Scientist: The target is an archease domain-containing protein from Streptosporangiales, possibly a single domain of it: MVSSGYRAIPRAAGLVVEAWGDSREECLAEAVRAVVDSFAEIGDAVPDGSVEFALAVRDDDALLLTVLDEVIDQIQVEERVPVDVSIDEGTGIAMGEFEIRLATVPLEAVREVGALPEAVQPAGSWFRRESGVWRAHALIEV

The starting design is an 83-residue minibinder: SRYRLLRKPAKTEEELEEIAEKVEEKLREKGLLPEYRVIRSPNSVVFISPDGKPEIILKLKGDEVVIRILAALRFLFNIVKDI

In silico complex, binder last:
């Protein structure tokens, strides 16, 4: 039994995100929480929107990068903050295809306490299962 | 490739075609429809750009049509989302 969690570490050149959990979905959700908590206090805000997208990815590293790209796009372009992540595998269309749902709140509904994320760096970011625990590591430009 | 999803209730091929016609109408209103090659099958309608890329894909699955719209084309999602 492993408690899920995350850690966000400010650096001079950005943010290092680390996350862990018992499943791909849980670990990915923690990685998203790490990015969001680095700049926002959600408080009691309740999700009032969502976005669903489908993606076909070669591996779990690509899954992490693609989801974080969408999270940053939601923040930067749509002015919405993801607060929950759901993953559905087995759409039946192709192996390696995922359907992702992000539950979101308006950016104006949160308290901004840090720099908004601008991009995830592919180099140095990874997502994998090690000894029964999913772990994610991402480098975020702020 | 990443696709934004919209879901519409639909149970029949006729209902799929009705949704596809609404997508065509929205594209026509924007002057975009002539750019697409539209491929119709019993359970799907695919809108293919001049580059050969499927930019809008409608598929009837179960009790719904799932509309996939190429995520990089944000304007296209905005055109289609209100049907």
């Amino acid at each position: 039994m492993v408690s899920s969690g995350y850690r966000a570490i400010p650096r001079a050149a950005g943010l290092v995100v680390e996350a862990w959990g018992d499943s791909r979905e849980e670990c990915l959700a923690e990685a998203v929480r790490a990015v969001v908590d680095s700049f926002a206090e959600i408080g009691d805000a309740v999700p009032d929107g969502s976005v669903e997208f489908a993606l076909a990815v070669r591996d779990d590293d690509a899954l992490l990068l693609t989801v974080l790209d969408e999270v940053i796009d939601q923040i930067q372009v749509e002015e919405r903050v993801p607060v929950d992540v759901s993953i559905d595998e087995g759409t039946g269309i192709a192996m390696g295809e995922f359907e992702i749902r992000l539950a979101t709140v308006p950016l104006e509904a949160v308290r901004e306490v840090g720099a908004l994320p601008e991009a995830v760096q592919p180099a140095g970011s990874w997502f994998r299962r090690e000894s029964g625990v999913w772990r994610a590591h991402a480098l975020i430009e702020v | 490739s990443r696709y934004r999803l919209l879901r519409k209730p639909a149970k029949t091929e006729e209902e799929l075609e009705e949704i596809a016609e609404k997508v065509e109408e929205k594209l026509r209103e924007k002057g975009l429809l002539p750019e697409y090659r539209v491929i119709r099958s019993p359970n799907s309608v695919v809108f293919i750009s001049p580059d050969g890329k499927p930019e809008i894909i409608l598929k009837l699955k179960g009790d719904e049509v799932v509309i996939r719209i190429l995520a990089a084309l944000r304007f296209l999602f905005n055109i289609v989302k209100d049907i």

Where do they meet?

Colleague: The binder's first strand pairs with the target strand running from V51 to L55. Nearby, the target offers acidic helix residues, including E70, D73 and E78, a strand carrying E99, and nonpolar loop residues I93 and M95. All structures and outcomes here are computed predictions about the interface, not measurements.

Scientist: What verdict would you give the binder mutant L5N/R7Y?

Colleague: Unfavourable; predicted binding goes down from the start. L5 makes a backbone hydrogen bond to target E52 and rests against target E52, F53 and E99, while R7 forms salt bridges with both glutamates. The mutant cannot be placed reliably, and either swap could be responsible.

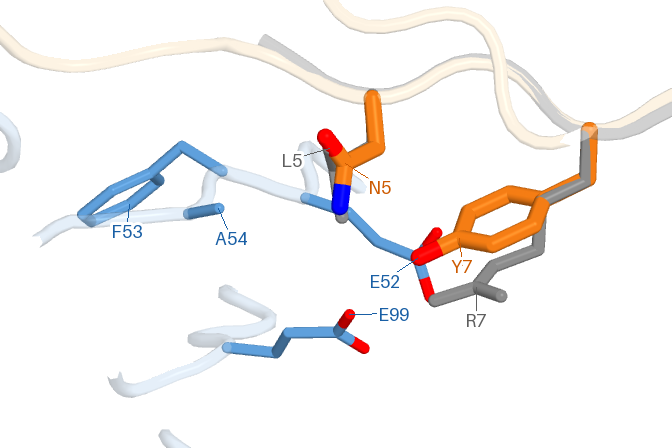
L5N/R7Y overlaid on the earlier pose, with old side chains gray, new ones orange, and target E52, F53 and E99 blue. Only one of the repeated predictions is pictured each time, with dashes for its possible hydrogen bonds; some don't hold up in repeat predictions, and the text doesn't count them.

Scientist: Is binding diminished in L5N/R68N?

Colleague: Yes, it is predicted to be diminished. R68, on the fifth strand, pairs with target E97 and E99. Again no dependable pose emerges. The shared L5N is a suspect, but neither mutant isolates it.

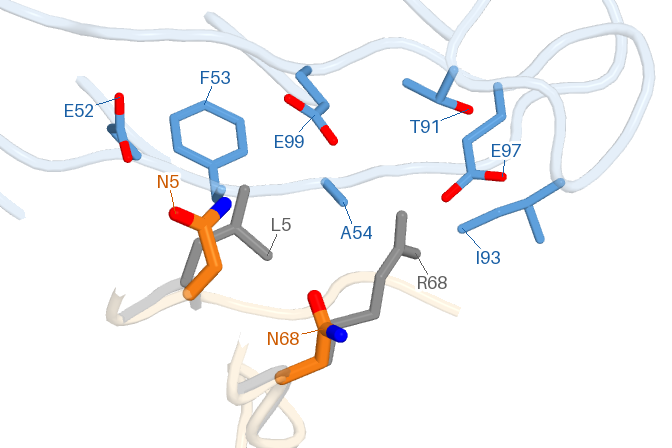
L5N/R68N overlaid on the earlier pose, near target E52, F53, E97 and E99.

Scientist: Does L5I hurt binding?

Colleague: Yes, it hurts modelled binding. Isoleucine branches closer to the backbone and may fit less well against target E52 and F53 in this design, though its placement is too uncertain to tell.

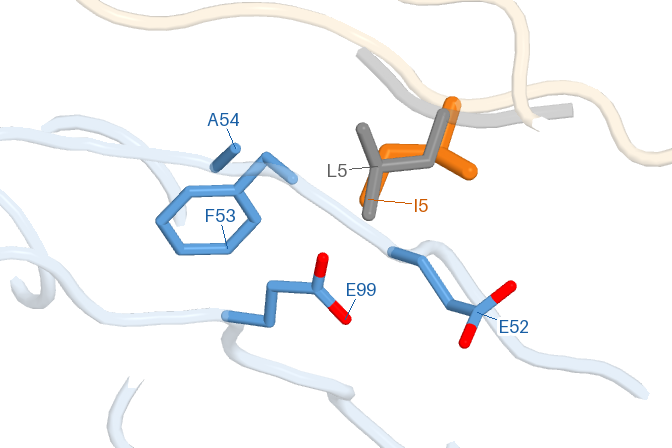
L5I beside target E52, F53, A54 and E99.

Scientist: What is your verdict on R68F?

Colleague: Very favourable; predicted binding rises sharply. The salt bridges to target E97 and E99 give way to a ring lying against target A54 and M95, suggesting that covering this nonpolar patch is worth more. Binder R2 also gains contacts with target D69 and D73, and binder Y3 with target M95, while binder S1 loses its backbone bond to target A56. This becomes the best design so far, and the base for further swaps.

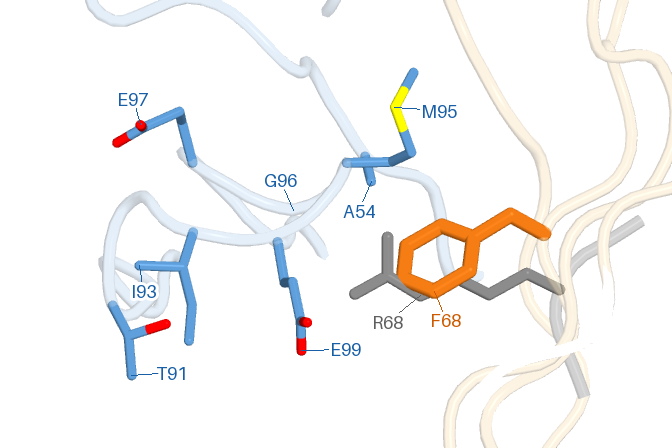
R68F among target A54, M95, E97 and E99.

Scientist: Is binding diminished in R2N/L5P?

Colleague: Yes, greatly, in the prediction. R2, in the opening loop, forms salt bridges with target D69, E70 and D73. Asparagine lacks its charge, and proline at position 5 lacks the backbone NH used in strand pairing. Either could explain why no convincing complex appears.

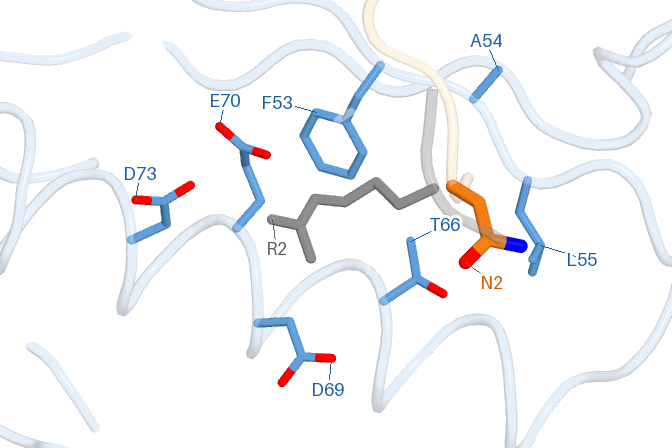
R2N overlaid on the earlier pose, near target D69, E70 and D73.

Scientist: Does Y3V hurt binding?

Colleague: Yes, it is expected to hurt badly. Y3, on the first strand, bonds to the backbone of target A54 and leans on target M95. Valine may be too short to reach that methionine, but there is no trustworthy pose to check.

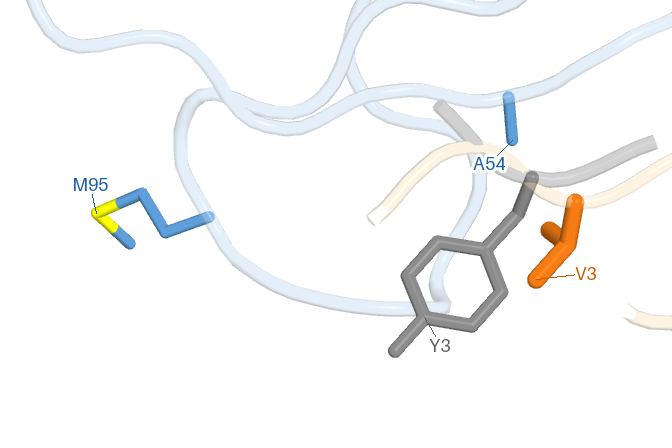
Y3V beside target A54 and M95.

Scientist: How would you judge R4N?

Colleague: Very unfavourable; computed binding falls steeply. In the best design so far, R4 reaches from the first strand to form salt bridges with target E70, D73 and E78. Short, neutral asparagine cannot replace these and tends to suit strands poorly. Its own contacts are uncertain.

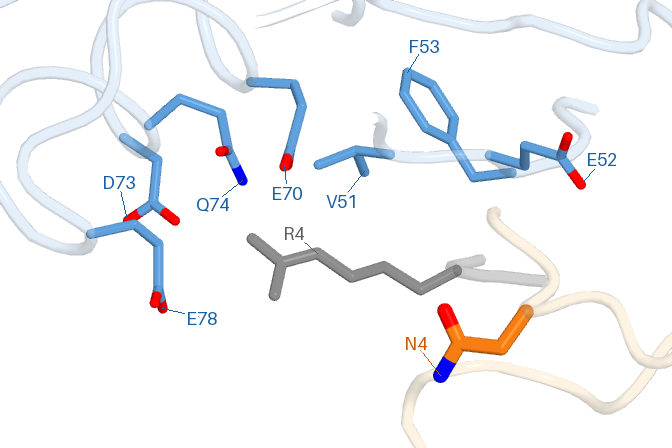
R4N near target V51, E70, D73 and E78.

Scientist: Is binding diminished in L5Y/K59S?

Colleague: Yes, it is predicted to be much weaker. Tyrosine may be too bulky where L5 fits against target F53, A54 and E99. K59, on the fourth strand, only grazes target I93 and A94, but with paired swaps and no reliable pose, neither can be cleared.

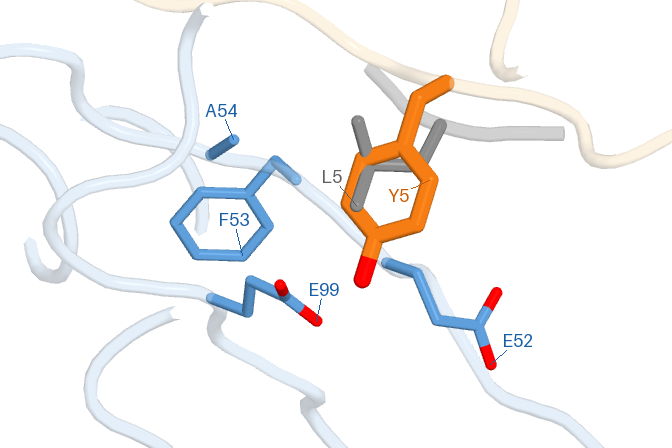
L5Y beside target E52, F53, A54 and E99.

Scientist: Does F68L hurt binding?

Colleague: Yes, modelled binding suffers greatly. Leucine touches target I93 instead of A54 and M95, and binder K61 loses its salt bridge to target E99. Being nonpolar is apparently not enough here; the ring's reach and shape seem to matter.

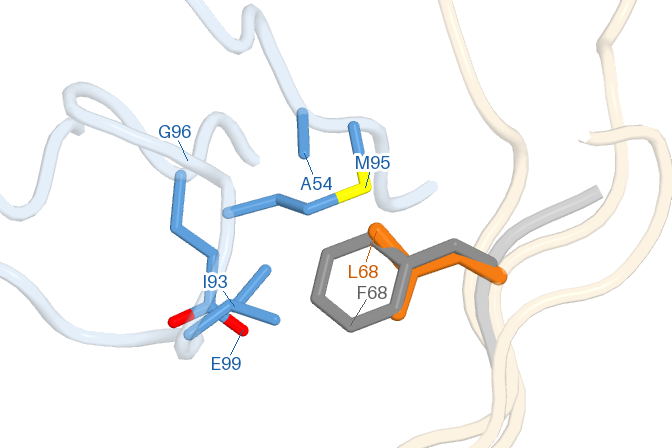
F68L among target A54, I93, M95 and E99.

Scientist: What verdict would you give R4L/K61R?

Colleague: Favourable; predicted binding goes up. L4 gives up arginine's salt bridges and just brushes target V51, E52, F53 and E70. R61, on the fourth strand, keeps the bridge to target E99 and adds packing against target I93. Binder R74 switches a bridge from target E78 to E70. Neither swap can take sole credit, but position 4 evidently need not be charged. Both join R68F in the best design so far.

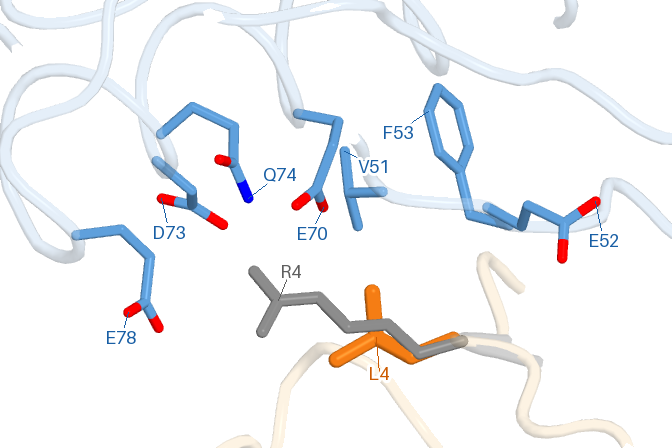
R4L near target V51, F53, E70 and E78.

Scientist: Is binding diminished by L5I on this background?

Colleague: No, it is predicted to be about the same. Isoleucine keeps leucine's backbone bond to target E52 and all its packing partners. The swap's effect seems to depend on the surrounding design. With no gain, L5 stays.

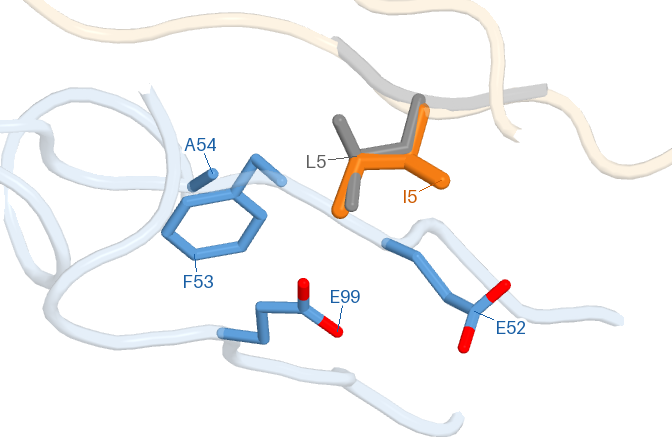
L5I with target E52, F53, A54 and E99.

Scientist: Does R2F hurt binding?

Colleague: Yes, severely, by the prediction. R2 lies along target F53, T66, D69 and E70 and pairs its charge with E70 and D73. Phenylalanine finds target F53, L55 and T66, but that packing apparently cannot repay the lost salt bridges.

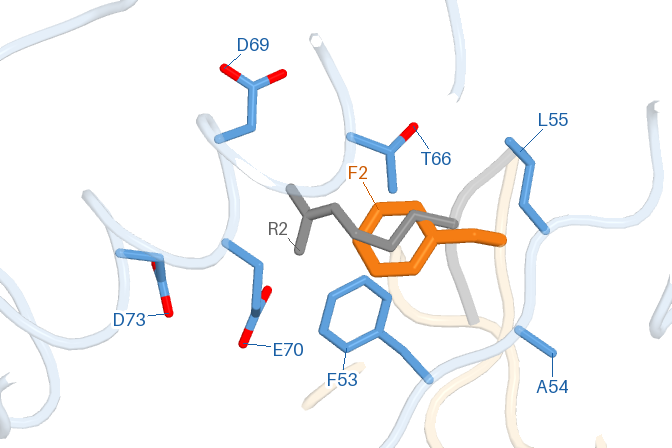
R2F among target F53, L55, T66, E70 and D73.

Scientist: And your verdict on R2Q?

Colleague: Very unfavourable; expected binding drops a long way. Glutamine touches and hydrogen-bonds to target T66, and binder S1 regains its backbone bond to target A56, yet the salt bridges are gone. Polarity seems a poor substitute for positive charge beside this acidic helix.

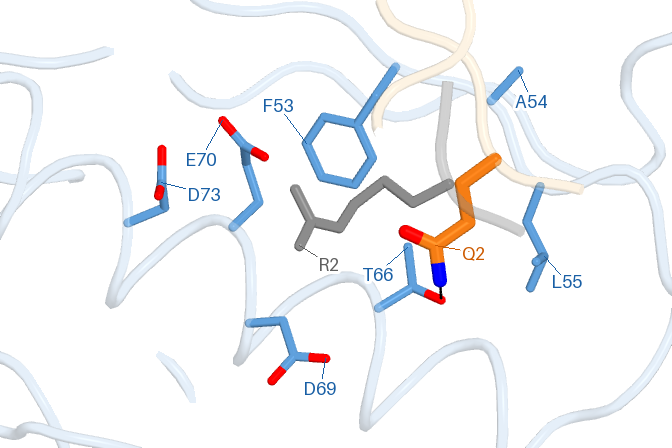
R2Q near target T66, D69, E70 and D73.

Scientist: Is binding diminished in L4Y/F75Y?

Colleague: Yes, computed binding is diminished. Y4 turns leucine's light contacts into packing against target V51, F53 and E70, with a hydrogen bond to E70. Meanwhile binder R74 trades its bridges to target E70 and D73 for target E78, which may be the cost. Position 75, on the second helix, has no lasting target contact either way, though an indirect effect is possible.

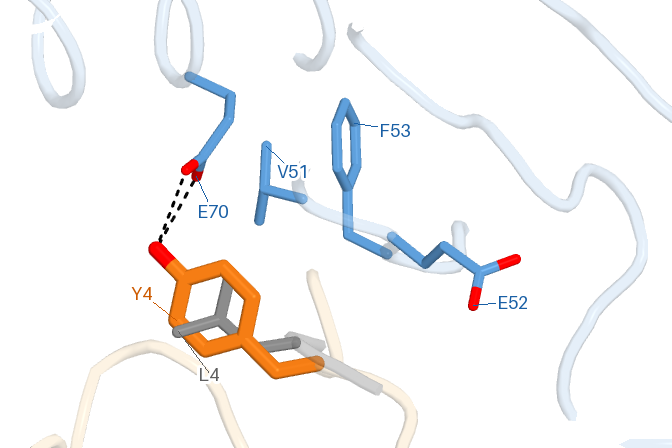
L4Y beside target V51, F53 and E70.

Scientist: Does L5F hurt binding?

Colleague: Yes, the predicted loss is large. Leucine's fit along the target strand gives way to an uncertain pose. Together with the tyrosine mutant, this suggests little room for a ring.

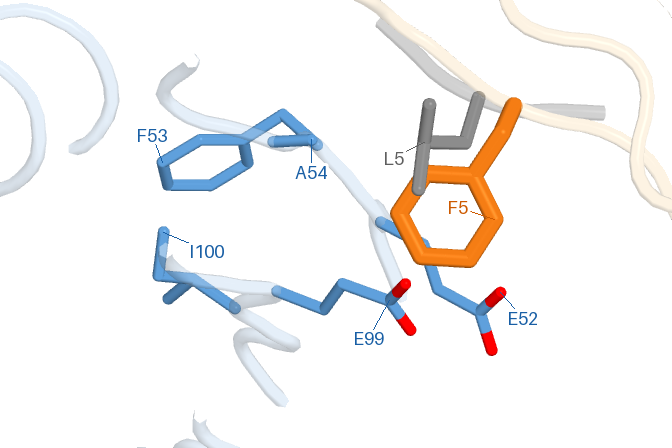
L5F near target E52, F53, E99 and I100.

Scientist: How would you rate K8R?

Colleague: Neutral; modelled binding is flat. Both residues are positive, and neither engages the target consistently from this part of the first strand. K8 stays.

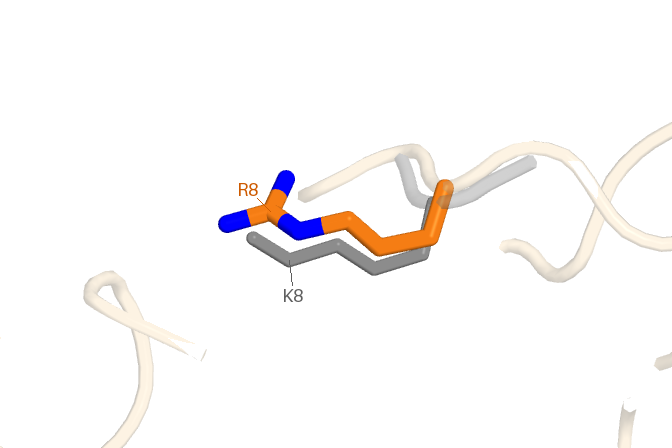
K8R, with no target residue close enough to draw.

Scientist: Is binding diminished in Y3L/I57Q?

Colleague: No, predicted binding is essentially undiminished. L3 preserves the backbone bond to target A54 and the contact with target M95. On the fourth strand, Q57 meets that methionine as isoleucine does. Binder N78 gains a hydrogen bond to target E78, but there is no overall benefit, and neither swap is kept.

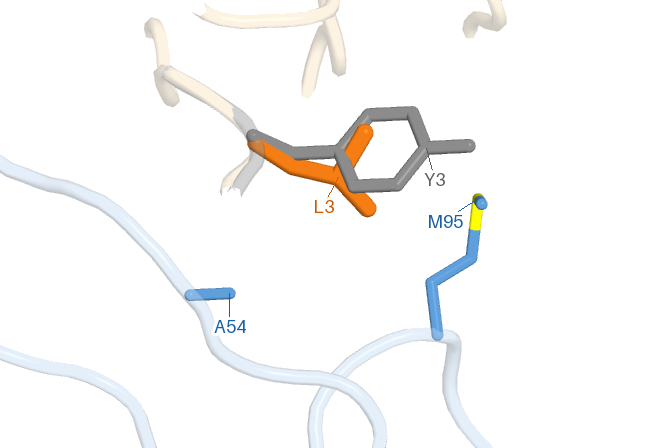
Y3L beside target A54 and M95.

Scientist: Which design is best overall?

Colleague: R4L/K61R/R68F, predicted to bind far better than the start, with a confidently modelled interface: SRYLLLRKPAKTEEELEEIAEKVEEKLREKGLLPEYRVIRSPNSVVFISPDGKPEIILKLRGDEVVIFILAALRFLFNIVKDI

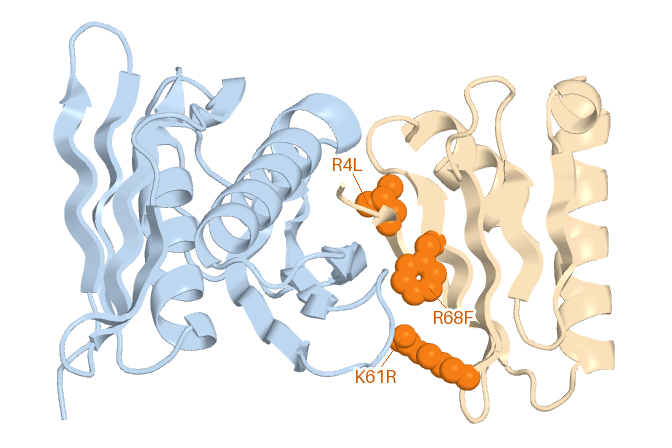
The final complex, with the target pale blue, the binder pale orange and the R4L/K61R/R68F side chains as orange spheres.

Scientist: So what does this target want from a binder?

Colleague: The predictions favour a strand whose positions 3 and 5 pair with the backbone of target A54 and E52. Position 3 suits a side chain that reaches target M95: tyrosine, or leucine alongside I57Q. Position 5 suits leucine, with isoleucine tolerated only in the improved design. The clearest gain is phenylalanine at 68, covering target A54 and M95.

Around that nonpolar centre, the favoured design sets arginines against acids: binder R2 and R74 against target E70 and D73, and binder R7 and R61 against target E99. Of these, only R2 is supported by single swaps. Leucine serves at position 4, at least together with R61.

The predictions argue against removing the charge at 2, valine at 3, asparagine at 4, a ring at 5 and leucine at 68. Tyrosine at 4 and asparagine or proline at 5 also look risky, though that evidence comes only from paired swaps.